Biochemist: This site on the competence protein TfoX mixes greasy methionines and aromatic rings with lysines and an arginine. How does a binder cover the first kind while satisfying the second? Ours is an 80-residue minibinder.

Target: MDNEAIEEMFEAVSPISIRKMFGGKGIYRDGVIFALELRDEILLKADAETAPLFSAAGARQWTYEGKKGKPVLMPYWSVPDAALDDPDEMAKWARLACEAGFRTAKT

Starting binder: DRLIRELFELFTLPYDNITDAAFNAAMREVRATGDRRMIDLLQQFYRTAQQYKRAPASEREALEARLESYQEQIREALYQ

A model of the two together, with the target as the first chain:
């Protein structure tokens, strides 16, 4: 997914910055990561407060699967399907991801 | 488990805010693997991040490319 498309997806939380990192792209607001782009999929940051909301919406939690070890659950979730073609839903999930990122950064 | 989480935590920090605490946490896990290549790569990542903090704007793009390259090489090592 190119950077212009990412910026359009996250317009509700603009401005964002995008940086290549560790096999994908990191997506930041105010110096805090809130999303990833991996293999054309967007993954949204979550924490203990918001992860149940992603799960209830049918999102998938990202599992890192390295060759040498067992899968590791990461604090990032797929964009719920309802948000992929509904800008108001996308704005809601983007704001939740930013909030989770900021809460995580404060600790 | 911890290795991947600590590396990811470190690599998602802004390059001008790669803290000693985050580096030490990730390096502890990398050293536990015994992988000398990953240890060396992570040390080079950290040294380059320190250089990035001090670098004039004209040098930052090249340093970012190097920081990205160290991350990619570490990621490849995790798949071996």
């Amino acid at each position: 997914m190119d950077n212009e498309a990412i910026e359009e997806m996250f317009e509700a939380v603009s401005p964002i910055s995008i940086r290549k990192m560790f096999g994908g792209k990191g997506i930041y607001r105010d110096g805090v990561i809130f999303a990833l782009e991996l293999r054309d999929e967007i993954l949204l940051k979550a924490d203990a407060e918001t992860a149940p909301l992603f799960s209830a919406a049918g999102a998938r939690q990202w599992t890192y699967e390295g060759k040498k070890g067992k899968p590791v659950l990461m604090p990032y979730w797929s964009v719920p399907d309802a948000a992929l073609d509904d800008p108001d839903e996308m704005a809601k999930w983007a704001r939740l991801a930013c909030e989770a990122g900021f809460r995580t950064a404060k600790t | 488990d911890r290795l991947i989480r600590e590396l990811f935590e470190l690599f998602t920090l802004p390059y001008d805010n790669i803290t000693d605490a985050a580096f030490n946490a990730a390096m502890r896990e990398v050293r536990a693997t015994g992988d000398r290549r990953m240890i060396d790569l992570l040390q080079q990542f950290y040294r380059t991040a320190q250089q990035y903090k001090r670098a004039p704007a004209s040098e930052r793009e090249a340093l970012e490319a190097r920081l990205e390259s160290y991350q990619e090489q570490i990621r490849e090592a995790l798949y071996q």

Structural biologist: It begins with helix 1 across the hydrophobic patch, the following loop beside the target's Arg19, and helix 4 against the target's Phe22. All structures and binding effects here come from computation, with nothing measured. Each step mutates the template, meaning the best design so far.

Biochemist: What about glutamate in place of Thr12, in the binder's helix 1, and glutamine in place of loop residue Asn17?

Structural biologist: The pair is predicted to bind better and becomes the template. Glu12 keeps threonine's contacts with the target's Met21, Ile33 and Tyr28, adding a salt bridge to Lys45 and a hydrogen bond to Tyr76. That reach probably helps, though Gln17, which grazes the target's Gly31, may contribute.

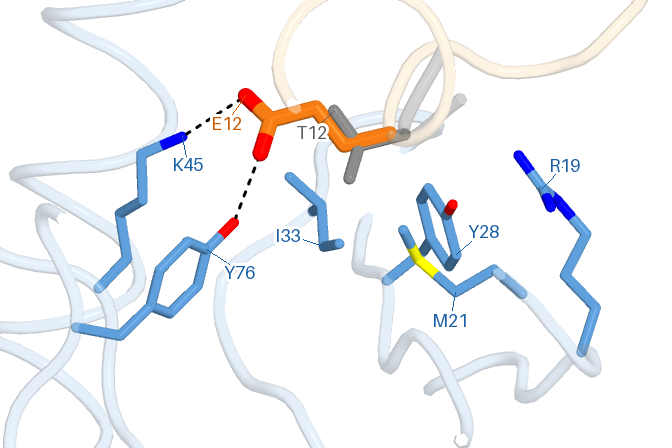
Glutamate in place of Thr12 near Lys45 and Tyr76, with the old side chain gray, the new one orange and target residues blue. These views use one predicted model apiece and draw its polar contacts as dashes; the text follows the consensus of the predictions, so the two can differ.

Biochemist: Serine in place of Gln17, with arginine in place of Glu72 in helix 4?

Structural biologist: Predicted binding is far worse. Ser17 hydrogen-bonds to the target's Arg19, but Arg72 finds no lasting partner and the binder shifts. Helix 1 loses contacts with the target's Met21 and Met74, which may outweigh the new bond.

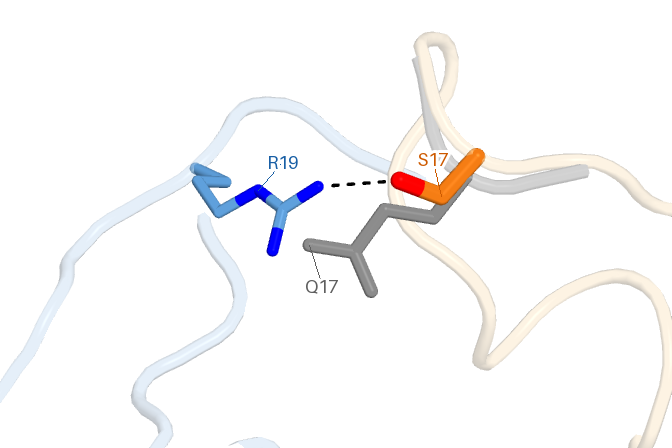
Serine in place of Gln17 by the target's Arg19, with the old binder laid onto the new pose.

Biochemist: Serine in place of Asp1, at the binder's tip, and tyrosine in place of Phe45 in helix 3?

Structural biologist: This version is predicted to bind better, so both carry forward. The contacts don't explain it: either residue at position 1 only brushes the target's Val72, and neither ring at 45 steadily touches the target.

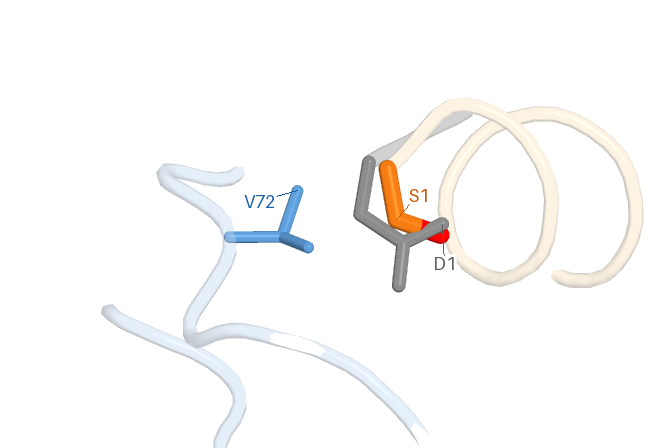
Serine in place of Asp1 beside the target's Val72.

Biochemist: Serine in place of Glu12, and glycine in place of Arg75 in helix 4?

Structural biologist: The model expects far worse binding. Ser12 loses the links to the target's Lys45 and Tyr76, while Gly75 gives up most of arginine's contact with the target's Phe22 and Gly23. Glycine also tends to loosen helices, so either mutation could be responsible.

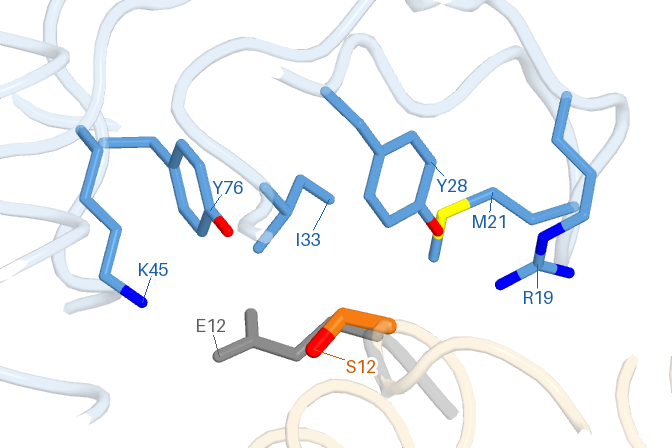
Serine in place of Glu12, with the target's Tyr28, Lys45 and Tyr76.

Biochemist: Isoleucine in place of Arg5 in helix 1, and glutamate in place of Tyr79 in helix 4?

Structural biologist: Binding is predicted to be better, making this the template. Tyr79 rested on the target's Gly66; Glu79 instead hydrogen-bonds to its Tyr64. Ile5 still meets the target's Val72, though it drops arginine's contacts with Leu73 and Met74, and the binder's Ile4 now reaches Phe22. The credit can't be divided.

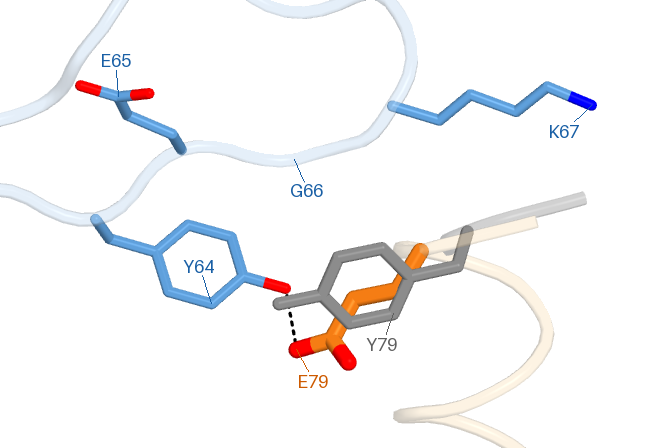
Glutamate in place of Tyr79 near the target's Tyr64 and Gly66.

Biochemist: Tryptophan in place of Phe11 in helix 1, with methionine in place of Glu79?

Structural biologist: They are predicted to bind worse. Trp11 keeps phenylalanine's contact with the target's Phe22 and its backbone bond to Arg19. Met79 cannot replace the hydrogen bond to Tyr64, a plausible cost, and the binder's Tyr15 and Leu78 lose interactions too.

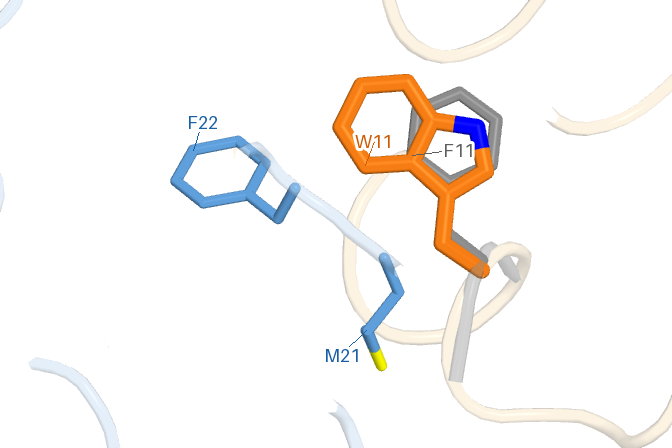
Tryptophan in place of Phe11 beside the target's Met21 and Phe22.

Biochemist: Methionine in place of Phe8 in helix 1, and serine in place of Asp40 in helix 3?

Structural biologist: Predicted binding is about the same, and the template stays. Phe8 nestles among the target's Met21, Phe22, Leu36, Trp62, Met74 and Tyr76. Methionine reaches all but Tyr76, suggesting that a flexible hydrophobic chain can fill this pocket. Position 40 stays off the interface.

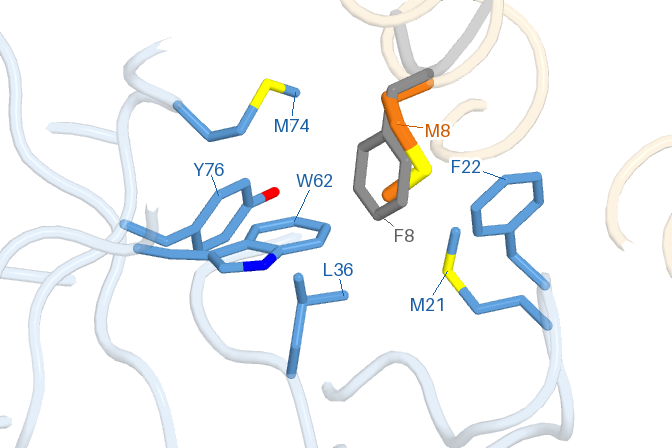
Methionine in place of Phe8 among the target's Met21, Phe22, Trp62 and Met74.

Biochemist: In helix 4, methionine in place of Gln71 and tyrosine in place of Glu79?

Structural biologist: That combination is expected to bind far worse. Met71 still touches the target's Met21 but loses glutamine's hydrogen bond to the Phe22 backbone. Tyr79 leans on the target's Tyr64 without bonding to it. Hydrophobic contact seems a poor substitute for these bonds, and the binder's Ile4 and Leu78 also leave Phe22.

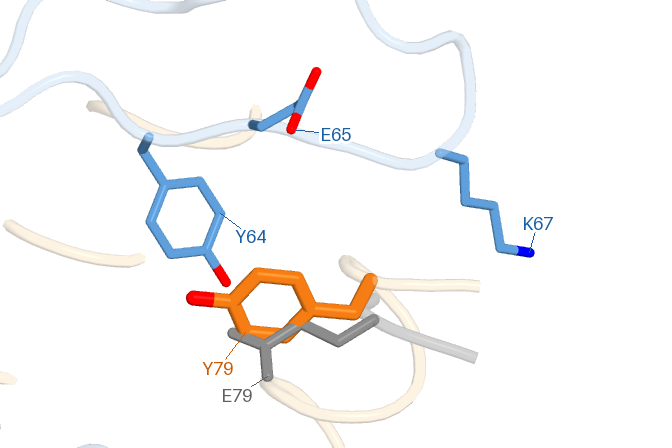
Tyrosine in place of Glu79 near the target's Tyr64 and Lys67.

Biochemist: Aspartate in place of Glu12, and isoleucine in place of Leu78 in helix 4?

Structural biologist: Far worse binding is predicted, with no reliable placement of the binder. Aspartate keeps the charge but may be too short to reach the target's Lys45 and Tyr76. Isoleucine branches near the backbone, which could disturb leucine's fit against the target's Phe22. Both ideas are conjecture.

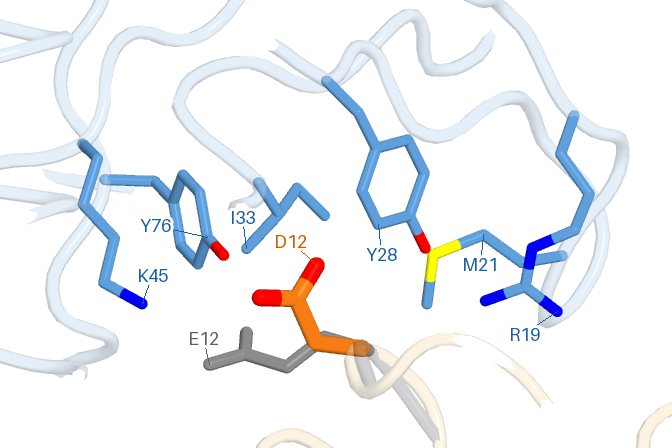
Aspartate in place of Glu12, laid onto the earlier pose near the target's Lys45 and Tyr76.

Biochemist: Glycine in place of Phe11, and valine in place of Glu12?

Structural biologist: The prediction is far worse binding, and the model cannot settle on an arrangement. Glycine removes the ring that met the target's Phe22, and valine has no polar group for Lys45 or Tyr76. Neither favors a helix, which may add to the damage.

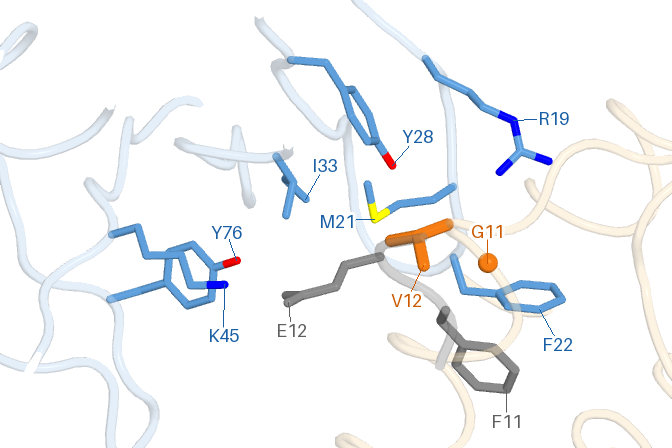
Glycine in place of Phe11 and valine in place of Glu12, with the target's Phe22, Lys45 and Tyr76.

Biochemist: Asparagine in place of Phe8, and glutamine in place of Leu78?

Structural biologist: These are predicted to bind far worse, without a trustworthy complex to inspect. Both original side chains touched the target's Phe22. Amides are costly to bury without hydrogen-bond partners, so they probably suit this greasy surface poorly.

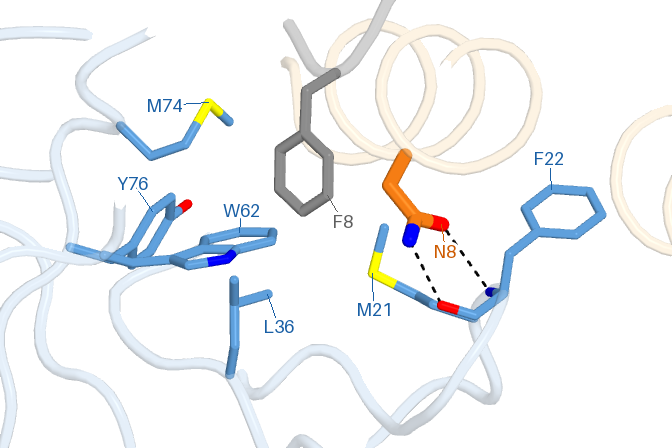
Asparagine in place of Phe8, with the target's Phe22, Leu36 and Trp62.

Biochemist: Isoleucine in place of Glu12, and phenylalanine in place of loop residue Leu13?

Structural biologist: Computed binding comes out far worse. Ile12 touches the target's Met21 and Ile33 and keeps the backbone bond to Tyr28, but the Lys45 and Tyr76 links vanish. Phe13 merely preserves leucine's backbone bond to the target's Arg19. Losing the carboxylate is the likelier cause, though the binder's Ile4 also loses contacts.

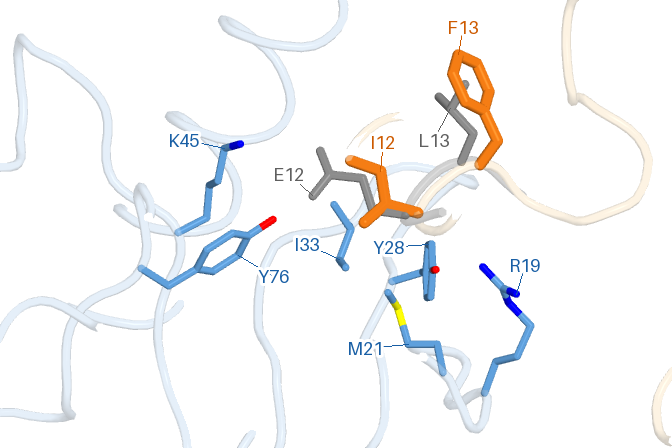
Isoleucine in place of Glu12 and phenylalanine in place of Leu13, near the target's Arg19, Ile33 and Lys45.

Biochemist: Tyrosine in place of Phe11, and asparagine in place of Gln80, at the binder's end?

Structural biologist: Expected binding is essentially unchanged, so we keep the template. Tyr11 still meets the target's Phe22 and Arg19, and Asn80 still bonds to its Lys67. That bond uses the backbone, which may explain the indifference to a shorter side chain.

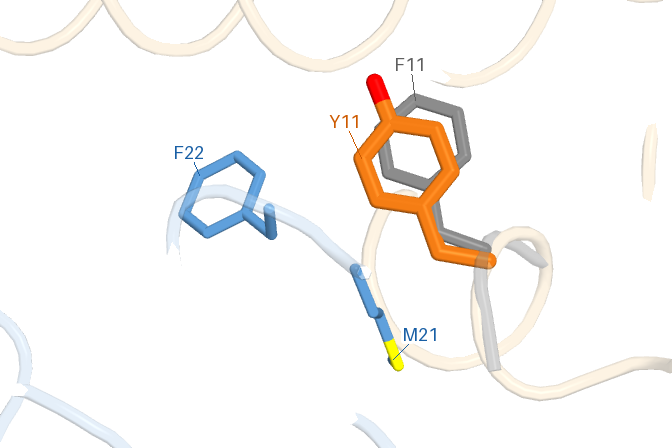
Tyrosine in place of Phe11 beside the target's Met21 and Phe22.

Biochemist: Methionine in place of both Glu68 and Glu72, along helix 4?

Structural biologist: The variant is predicted to bind far worse. The glutamates only skimmed the target, whereas Met68 lies against its Lys20 and Met72 against its Phe22 and Gly23. Closer contact doesn't explain the decline. Removing negative charge near Lys20 might, as might the binder's Ile4 leaving Phe22.

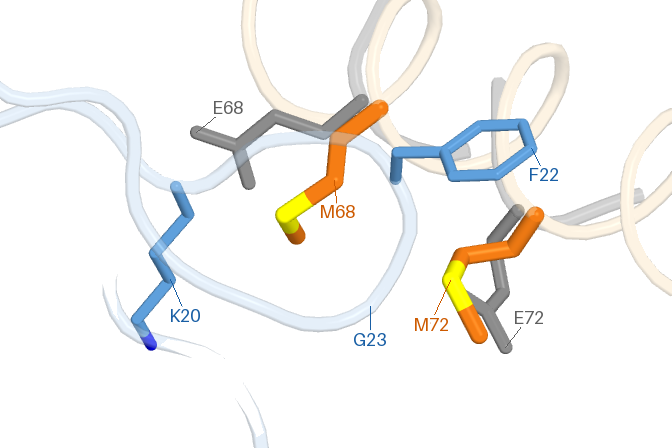
Methionine in place of Glu68 and Glu72, by the target's Lys20, Phe22 and Gly23.

Biochemist: Glutamate in place of loop residue Tyr15, and phenylalanine in place of Leu78?

Structural biologist: Worse binding is predicted. Glu15 trades tyrosine's hydrogen bond with the target's Arg19 for a salt bridge. Phe78 contacts the target's Tyr64, abandoning leucine's hold on Phe22 and its backbone bond to Lys67. The salt bridge apparently doesn't compensate.

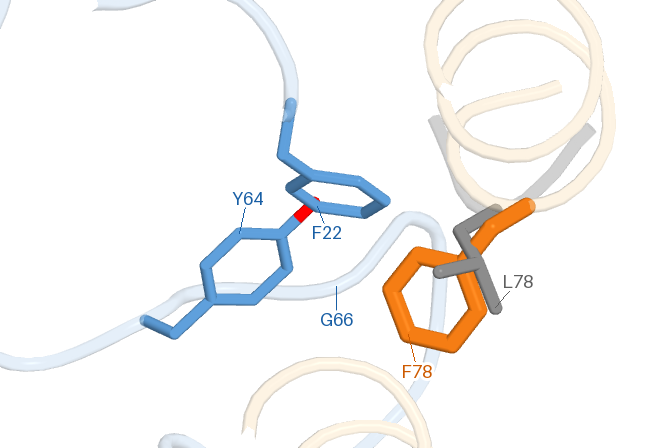
Phenylalanine in place of Leu78 near the target's Phe22 and Tyr64.

Biochemist: Tyrosine in place of Phe8, and alanine in place of Glu72?

Structural biologist: Predicted binding holds about level, leaving the template in place. Tyr8 keeps most of the pocket but misses the target's Leu36 and Tyr76, while Ala72 has no steady contact. New contacts with the target's Phe22 may offset lost bonds to Tyr64 and Lys67. The binder's Glu72 seems dispensable here.

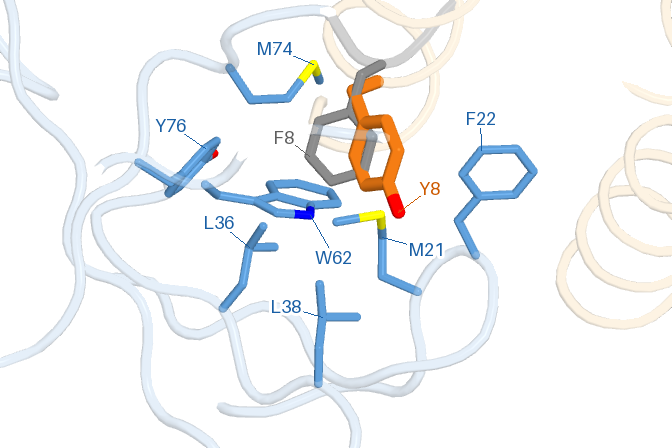
Tyrosine in place of Phe8 among the target's Phe22, Leu36, Trp62 and Tyr76.

Biochemist: Tryptophan in place of Ile4 in helix 1, and threonine in place of Tyr15?

Structural biologist: Together they are expected to bind far worse. Trp4 meets the same target residues as isoleucine: Phe22, Tyr64, Val72 and Met74. Thr15 lets go of the target's Arg19, and helix 4 loses contacts with Met21, Phe22 and Lys67. Tryptophan's bulk, the missing tyrosine or both could be at fault.

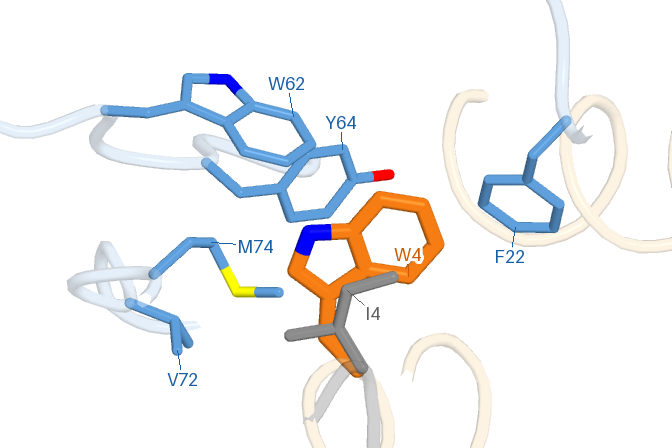
Tryptophan in place of Ile4 among the target's Phe22, Tyr64, Val72 and Met74.

Biochemist: Which design is best overall?

Structural biologist: The template from the fifth step, carrying Ser1, Ile5, Glu12, Gln17, Tyr45 and Glu79. It is predicted to bind far better than the start, with a confidently modelled interface.

Final binder: SRLIIELFELFELPYDQITDAAFNAAMREVRATGDRRMIDLLQQYYRTAQQYKRAPASEREALEARLESYQEQIREALEQ

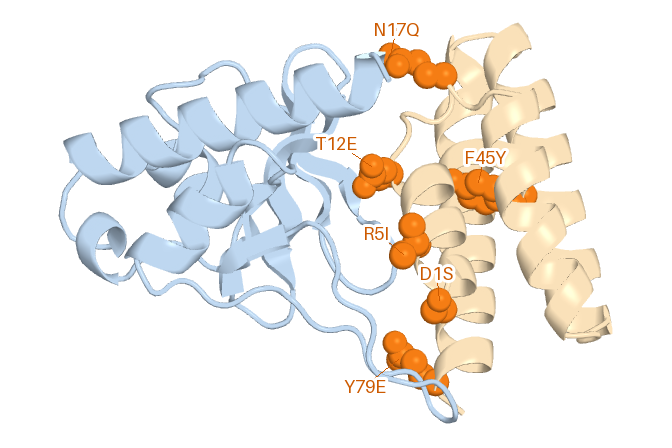
The final complex, with the target pale blue, the binder pale orange and side chains that differ from the start as orange spheres.

Biochemist: So what does this target want?

Structural biologist: The predictions favor a hydrophobic center with well-placed polar partners around it, although the mutations came in pairs, so individual roles are inferred. Binder position 8 suits a large, mostly nonpolar side chain: phenylalanine, methionine or tyrosine. Ile4, Leu78 and phenylalanine or tyrosine at 11 gather around the target's Phe22, with Arg75 alongside.

On the polar side, they favor Glu12 reaching the target's Lys45 and Tyr76, Tyr15 against its Arg19, Gln71 bonding to its Phe22 backbone, and Glu79 bonding to its Tyr64. They argue against shortening Glu12 or making it hydrophobic, putting amides at 8 and 78, placing glycine in the contacting helices, and exchanging helix 4's polar residues for large greasy ones.